Side-chain swaps in a minibinder against a Chryseobacterium RsbRD domain protein

The target was the RsbT co-antagonist protein RsbRD N-terminal domain-containing protein from Chryseobacterium.

Target sequence: MKKTSIKDHGNLLKVFMILLNYDAIRRDIIMLWADSVLASEEESEYPFIELSTSNNTLDTIQILNRNSTHADSEITSRAVLGILYHMLQEEKVALKTAFEVATSISYEKQLTDAEQFLLYRFDEYIELGLHETNEKLRLFNTHFVDLLRVYQDFRLENHSNWPIINEKMKMGLEIQLETVRKKYPYY

Starting binder sequence: MSSNSRFRFYTPEEVRGKEEVKGKLVSSEEELLERAEKVAEEAEENGEEIEIYLLKRKGPYLLLVRR

Co-folded model of the target and the binder:
């Protein structure tokens, strides 16, 4: 039987860290994942034990950080966006929190210029939203969800397939981003 | 080890930093003690010195072994 190594989960751990930094997921989701590995194997490595027994958010973030240094930022950034889409649709995250997470990714150099530009616009939308009419705020929210929908194939549960999902998505990404941009050109 | 049990329960803090341990999650104290006993018996048969740490949490138990 193949033995699971923490090093094989770098992308997942990075995504956990990004989401937990903004309190977008509960820490117990991460601990349950570690517990699932500890339950399914006869012997599991220390980092799984460390995650399973972490007592607070700061400790959990530090463990995640130490074990995700080789994560692929292109994959993890897009996975975060897809996960946010599903969490919004399931009402598991506040829209403001999803904005904060998404704009924190806008500086990722491994994302295309089009991706970074669209994400950066939502940082500006947060500032403008404090002074805009309800109609304009609704349009901003719709635009944000439409952007996140581009990444809808990424889910937390399919993390083992993220590399394949990313490769498939890249083939049509620019067309999908242009469609979103044209639909909401006013901003 | 303890006088009435070979095994003592540890807190997560007491095992923090023991990076060479391997772990297994088990759902009951009975299974935990059974597995710990088997590991200890096998180590004795093989002449191995090992360390066993039992962790009791609100949820499932952890069996930690350093070989």
């Amino acid at each position: 039987m193949k033995k699971t190594s923490i090093k094989d989960h770098g992308n997942l751990l990075k995504v956990f860290m990004i989401l937990l930094n903004y309190d977008a997921i509960r820490r117990d989701i991460i601990m349950l994942w570690a517990d699932s590995v500890l339950a399914s194997e006869e012997e599991s490595e220390y980092p799984f034990i460390e995650l399973s027994t972490s007592n607070n958010t700061l400790d959990t973030i530090q463990i995640l950080n130490r074990n995700s240094t080789h994560a692929d930022s292109e994959i993890t950034s897009r996975a975060v966006l897809g996960i946010l889409y599903h969490m919004l649709q399931e009402e598991k995250v506040a829209l403001k929190t999803a904005f904060e997470v998404a704009t924190s990714i806008s500086y990722e150099k491994q994302l295309t210029d089009a991706e970074q530009f669209l994400l950066y616009r939502f940082d500006e939308y947060i500032e403008l939203g404090l002074h805009e009419t309800n109609e304009k705020l609704r349009l901003f929210n719709t635009h944000f969800v439409d952007l996140l929908r581009v990444y809808q194939d990424f889910r937390l549960e399919n993390h083992s397939n993220w590399p394949i999902i990313n490769e498939k998505m890249k083939m049509g990404l620019e067309i999908q981003l242009e469609t979103v941009r044209k639909k909401y050109p006013y901003y | 080890m303890s006088s009435n049990s070979r095994f003592r329960f540890y807190t997560p803090e007491e095992v923090r930093g023991k990076e060479e341990v391997k772990g297994k999650l088990v759902s009951s104290e009975e299974e935990l003690l059974e597995r710990a006993e088997k590991v200890a018996e096998e180590a004795e048969e093989n002449g191995e010195e090992i360390e066993i740490y039992l962790l009791k949490r609100k949820g499932p138990y952890l069996l930690l072994v350093r070989r």

All structures and binding outcomes here were predicted by computation, and none was measured.

Candidate 1. The binder bearing G59T was predicted to engage the target less tightly than the starting design, which remained the current lead. Neither the binder's loop residue Gly59 nor its replacement made lasting contact with the target, so direct contacts did not explain the loss. Glycine can adopt backbone angles that are difficult for a beta-branched threonine, and the loop may have needed that freedom.

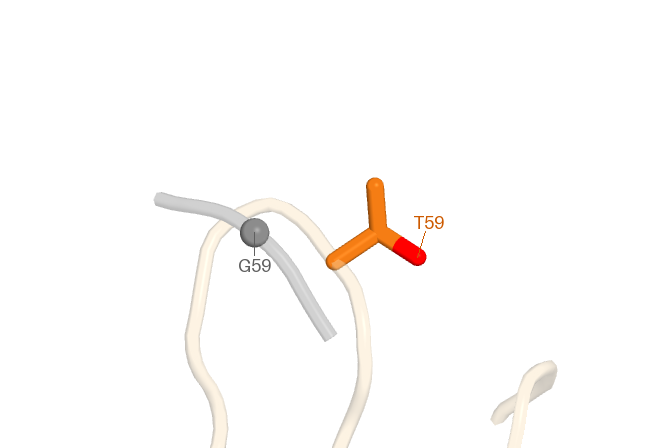
G59T, with no target residue near enough to draw; close-ups show the old side chain in gray, the new one in orange and any target residues in blue. These views use one predicted model apiece and draw its polar contacts as dashes; the text follows the consensus of the predictions, so the two can differ.

Candidate 2. The binder was altered by L62E, and its modelled grip was greatly loosened. Leu62, on the binder's fourth strand, had rested against the target's Leu38, whereas the glutamate variant could not be placed reliably on the target. A charge probably fitted poorly beside that hydrophobic side chain. Leu62 stayed.

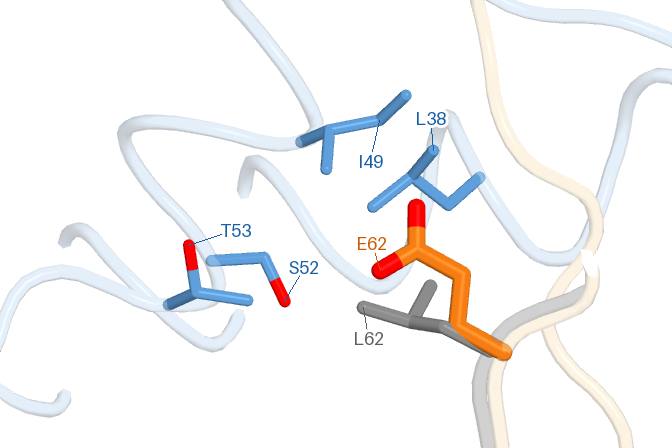
L62E laid onto the earlier design's pose, with target Leu38, Ile49, Ser52 and Thr53.

Candidate 3. L64P amounted to a large downgrade in predicted binding. Leu64, also on the binder's fourth strand, had leaned on the target's Ile49, and with proline no dependable complex emerged. Proline lacks both leucine's reach and a backbone amide hydrogen, so it may have disrupted the strand as well as the contact. The swap was dropped.

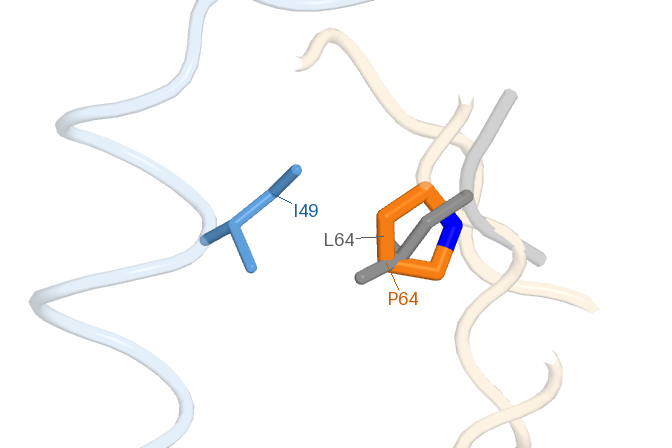
L64P beside target Ile49.

Candidate 4. For the K22R variant, computed binding was stronger than that of the current lead. Lys22, on the binder's second strand, had lain against the target's Glu43 but also near the like charge of its Lys3. Arginine kept the Glu43 contact without that close approach. Its more widely spread charge may have suited this acidic target loop while easing the repulsion. K22R was carried forward.

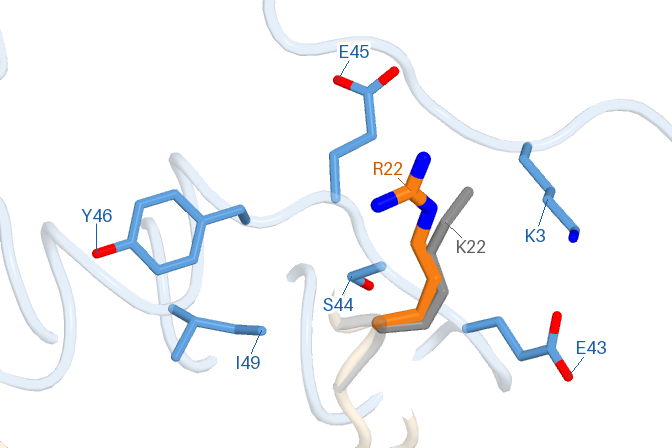
K22R with target Lys3, Glu43, Ser44, Glu45, Tyr46 and Ile49.

Candidate 5. V21A was predicted to make a far looser binder than the current lead. The binder's loop residue Val21 had sat against the target's Tyr46, while alanine only grazed that ring and target Ser44, Glu45 and Ile49. Salt bridges from binder Lys24 to target Glu42 and from binder Arg67 to target Glu43 also disappeared. Valine's bulk may have helped seat the wider interface, and it was retained.

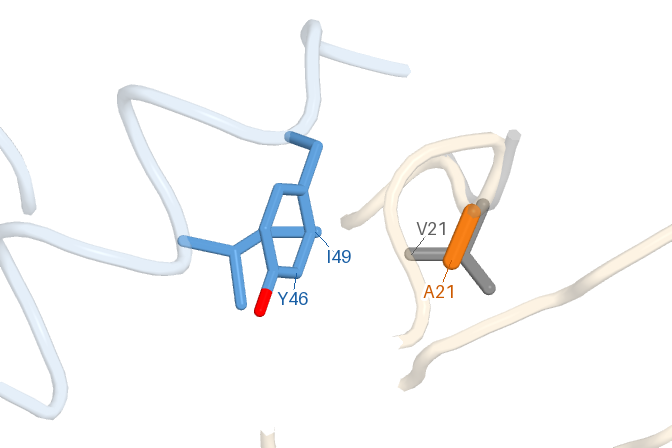
V21A with target Tyr46 and Ile49.

Candidate 6. Edited by V15S, the binder was expected to bind much less strongly. Val15, in a binder loop, had only brushed the target's Tyr46, yet the serine variant had no convincing bound arrangement. So light a contact hardly explained the result; perhaps the nonpolar valine helped shape its own loop. The swap was discarded.

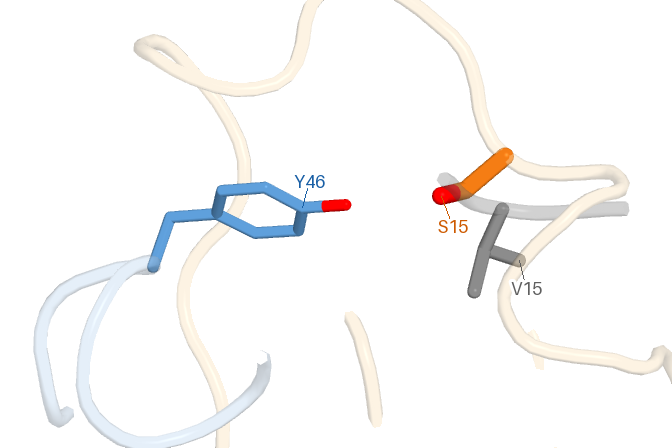
V15S beside target Tyr46.

Candidate 7. The binder bearing R16L engaged the target less tightly than the current lead in the prediction. Its loop residue Arg16 had skimmed the target's Tyr46, Glu50, Thr53, Asn55 and Asp59, while leucine kept only a faint contact with Tyr46. Binder Arg57 also lost its hydrogen bond to the backbone of target Ser52. A long, positive side chain plausibly matched this polar, acidic patch better, and Arg16 stayed.

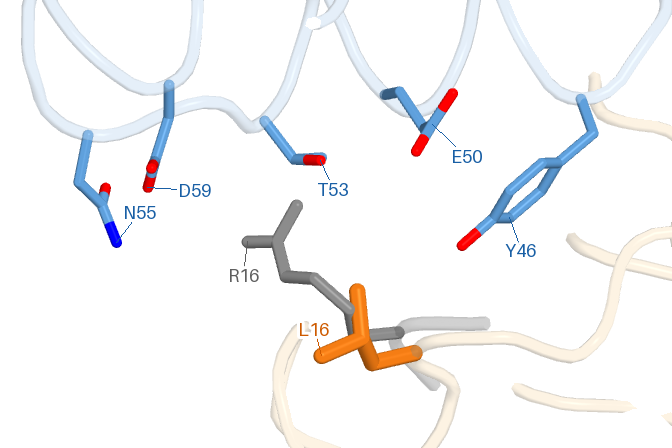
R16L with target Tyr46, Glu50, Thr53, Asn55 and Asp59.

Candidate 8. The swap L62V sharply loosened the binder's predicted grip. Where binder Leu62 had met target Leu38, valine left the complex without a trustworthy model. Together with L62E, this suggested that the position needed leucine's length or shape as well as its nonpolar character. The current lead was unchanged.

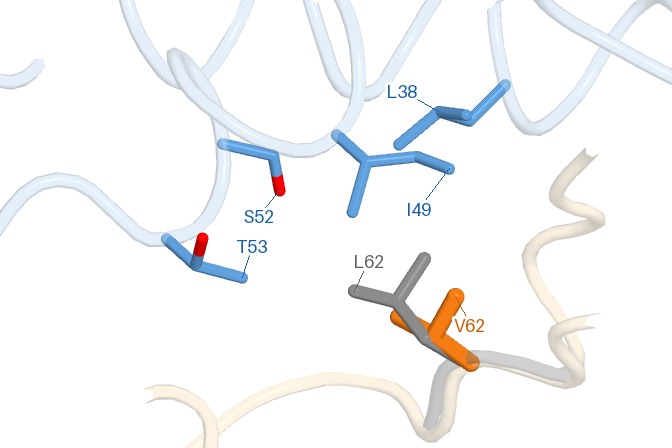
L62V with target Leu38, Ile49, Ser52 and Thr53.

Candidate 9. G17I came out as a major downgrade to modelled binding. The backbone of Gly17, in a binder loop, had formed a hydrogen bond with the target's Tyr46, and the isoleucine variant could not be positioned with confidence. A bulky side chain may have crowded the tyrosine or bent the loop away from it. Glycine was kept.

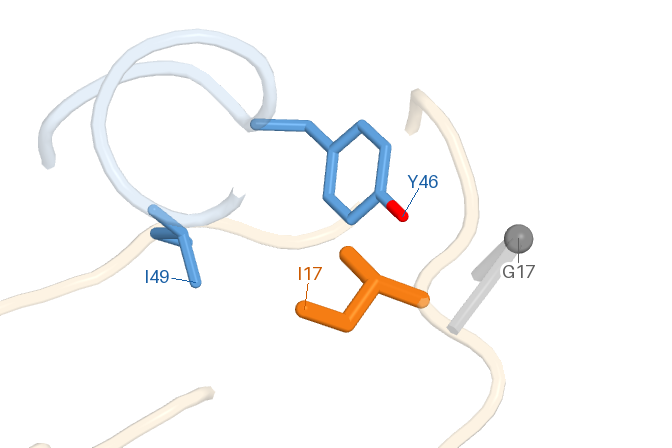
G17I laid onto the earlier design's pose, with target Tyr46 and Ile49.

Candidate 10. The K24E variant was assessed next, and its predicted binding was far weaker than that of the current lead. Lys24, on the binder's second strand, had hydrogen-bonded to the backbones of target Ala39 and Glu41, lain along Glu41 and Glu42, and formed a salt bridge with Glu42. The variant yielded no reliable complex. Glutamate cannot donate those hydrogen bonds and was probably repelled by the acidic loop. Lys24 stayed.

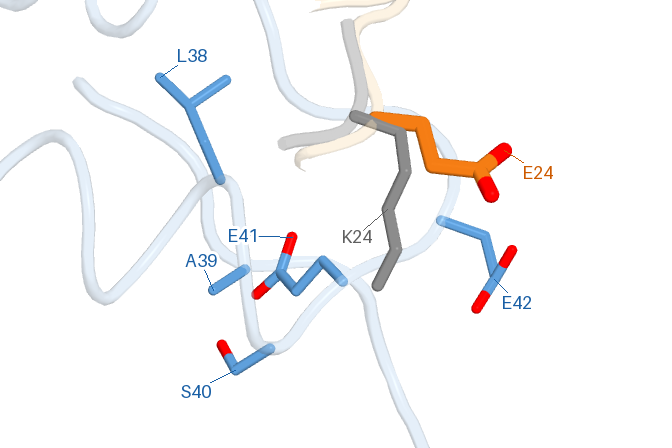
K24E laid onto the earlier design's pose, with target Leu38, Ala39, Ser40, Glu41 and Glu42.

Candidate 11. L55V made the design, by prediction, a tighter binder than the current lead. Leu55, on the binder's third strand, had only grazed target Thr53, and valine made no persistent target contact. Binder Val21 also lost its packing against target Tyr46, as did binder Leu62 against target Leu38. These losses did not explain the gain, though valine's preference for strands may have helped. L55V joined K22R in the current lead.

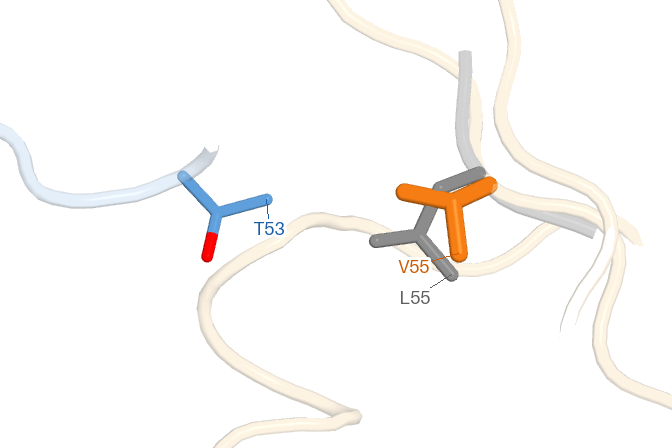
L55V beside target Thr53.

Candidate 12. With E20D, the binder was expected to bind less strongly. Neither Glu20 nor the shorter aspartate held a contact with the target from this binder loop. The charge was the same, and the contacts left the decline unexplained. The swap was not kept.

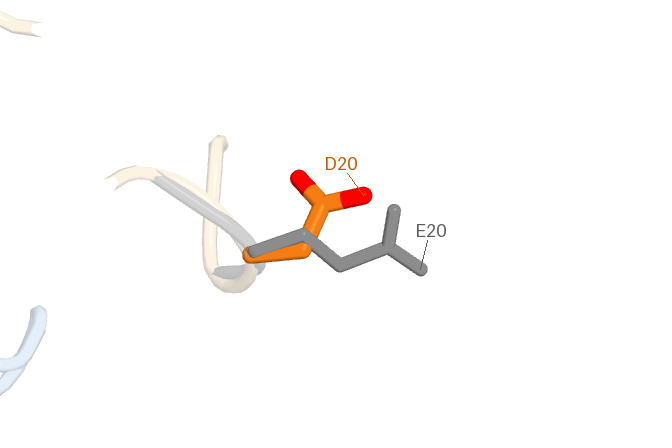
E20D, with no target residue close enough to draw.

Candidate 13. The binder bearing G59T, now alongside K22R and L55V, was predicted to engage the target far less tightly than the current lead. Position 59 again had no stable target contact before or after. Binder Leu62 regained its contact with target Leu38, but binder Glu13 lost a hydrogen bond to target Asn55, and binder Arg22 came away from target Glu45. The swap may have shifted how the whole binder sat. Gly59 stayed.

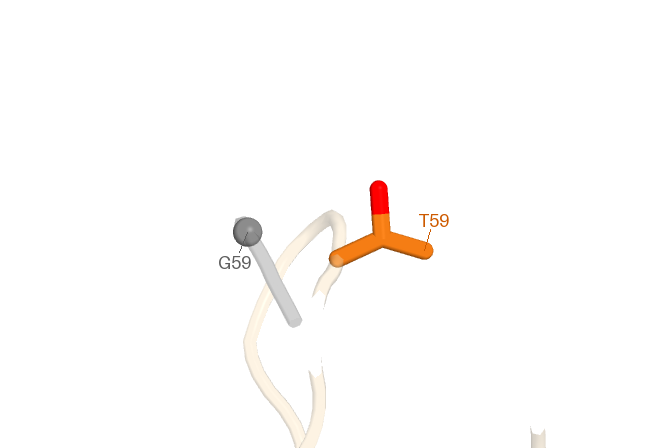
G59T, with no target residue within drawing range.

Candidate 14. The binder was altered by L32A, which loosened its computed grip. Leu32 lay in the binder's first helix, and neither it nor alanine made sustained contact with the target. The effect was presumably indirect, perhaps through poorer packing within the binder. Leucine was retained.

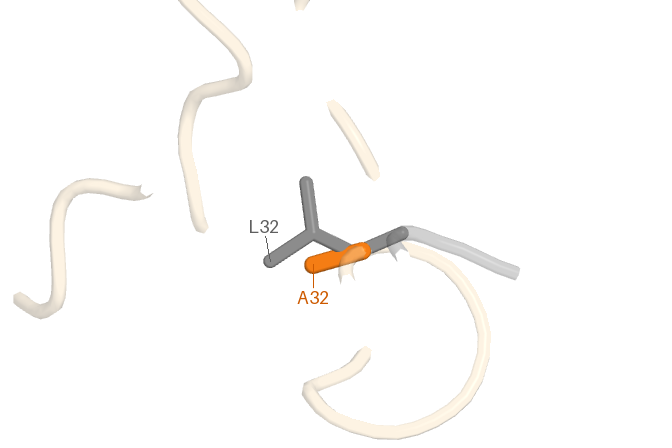
L32A, with no target residue near enough to show.

Candidate 15. L64I was a steep downgrade to predicted binding. Isoleucine still met the target's Ile49, as binder Leu64 had. However, binder Lys24 lost its salt bridge to target Glu42, and binder Arg57 lost its hydrogen bond to the backbone of target Ser52. Moving the side chain's branch closer to the backbone may have nudged the surfaces out of alignment. The swap was dropped.

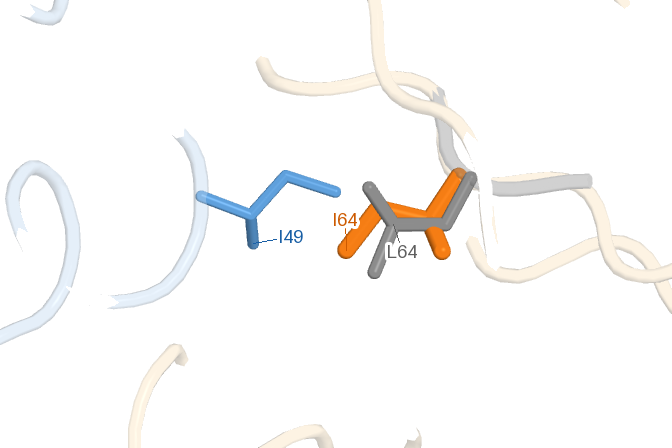
L64I beside target Ile49.

Candidate 16. For the R22E variant, modelled binding was much weaker than that of the current lead. Binder Arg22 had rested against the target's Glu43 and Glu45, and with glutamate the bound position became uncertain. Repulsion from those acidic residues was the likely cause, consistent with both lysine and arginine faring better. Arg22 stayed.

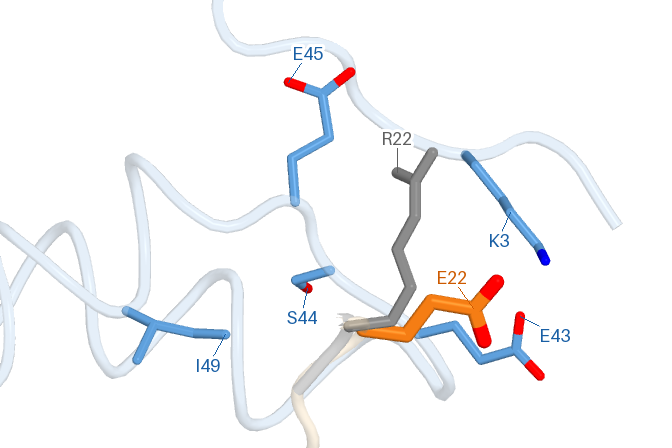
R22E laid onto the earlier design's pose, with target Lys3, Glu43, Ser44, Glu45 and Ile49.

Candidate 17. L64F was predicted to give a much looser binder than the current lead. Binder Leu64 had fitted against target Ile49, but the phenylalanine variant found no well-defined placement and was set aside. The ring may have been too large. With proline and isoleucine also faring badly, the site appeared to depend on leucine's particular shape.

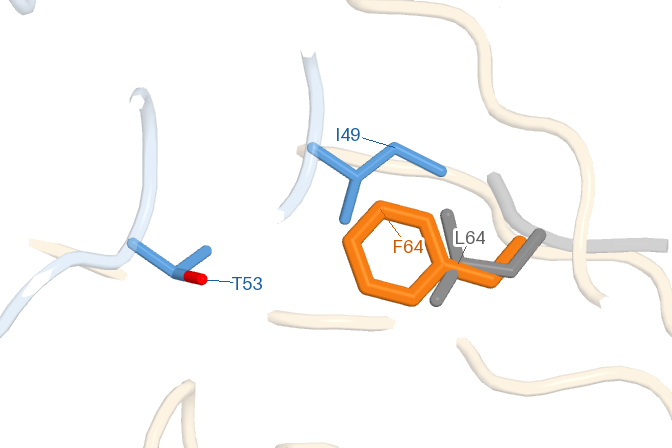
L64F with target Ile49 and Thr53.

The best design overall carried K22R and L55V. It was predicted to bind far better than the starting design, and its interface was modelled with confidence.

Final binder sequence: MSSNSRFRFYTPEEVRGKEEVRGKLVSSEEELLERAEKVAEEAEENGEEIEIYLVKRKGPYLLLVRR

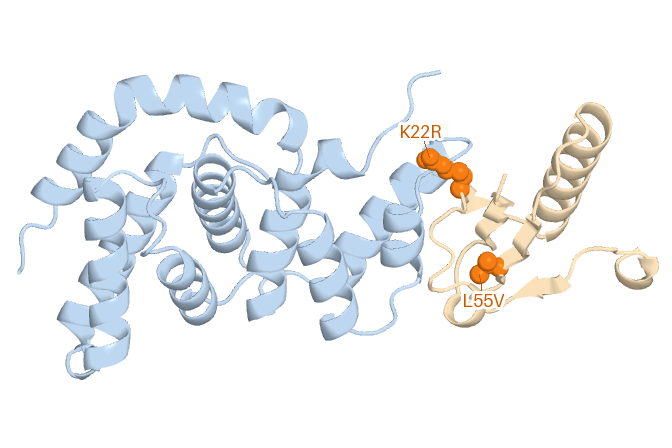
The final complex, with the target in pale blue, the binder in pale orange and the side chains changed by K22R and L55V as orange spheres.

The predictions favored positive side chains facing the target's acidic loop from Glu41 to Glu45. In the final design, binder Lys24 and Arg35 paired with target Glu42, binder Arg67 paired with target Glu43, and binder Arg22 lay against target Glu43 and Glu45. Beyond that loop, binder Arg57 engaged target Asp35 and Ser52, and binder Arg16 bridged to target Asp59. Backbone hydrogen bonds joined binder Gly23 and Leu25 to target Ser44 and Leu38, respectively. The binder's Gly17 and Glu19 met target Tyr46, while its Pro12 and Glu13 reached target Thr53 and Asn55. Several of these positions were never varied, so their preferences remained untested.

Among nonpolar binder residues, the predictions favored leucine at 64 against target Ile49 and valine over leucine at 55. Leu62, Val15 and Val21 also outdid their replacements, although they were varied only before L55V. The changes to avoid, on this computed evidence, were negative charge at binder positions 22, 24 or 62, beta-branched residues in place of Gly17 or Gly59, and reshaping Leu64. Even shortening Glu20 or Leu32, which had no lasting target contact, weakened predicted binding.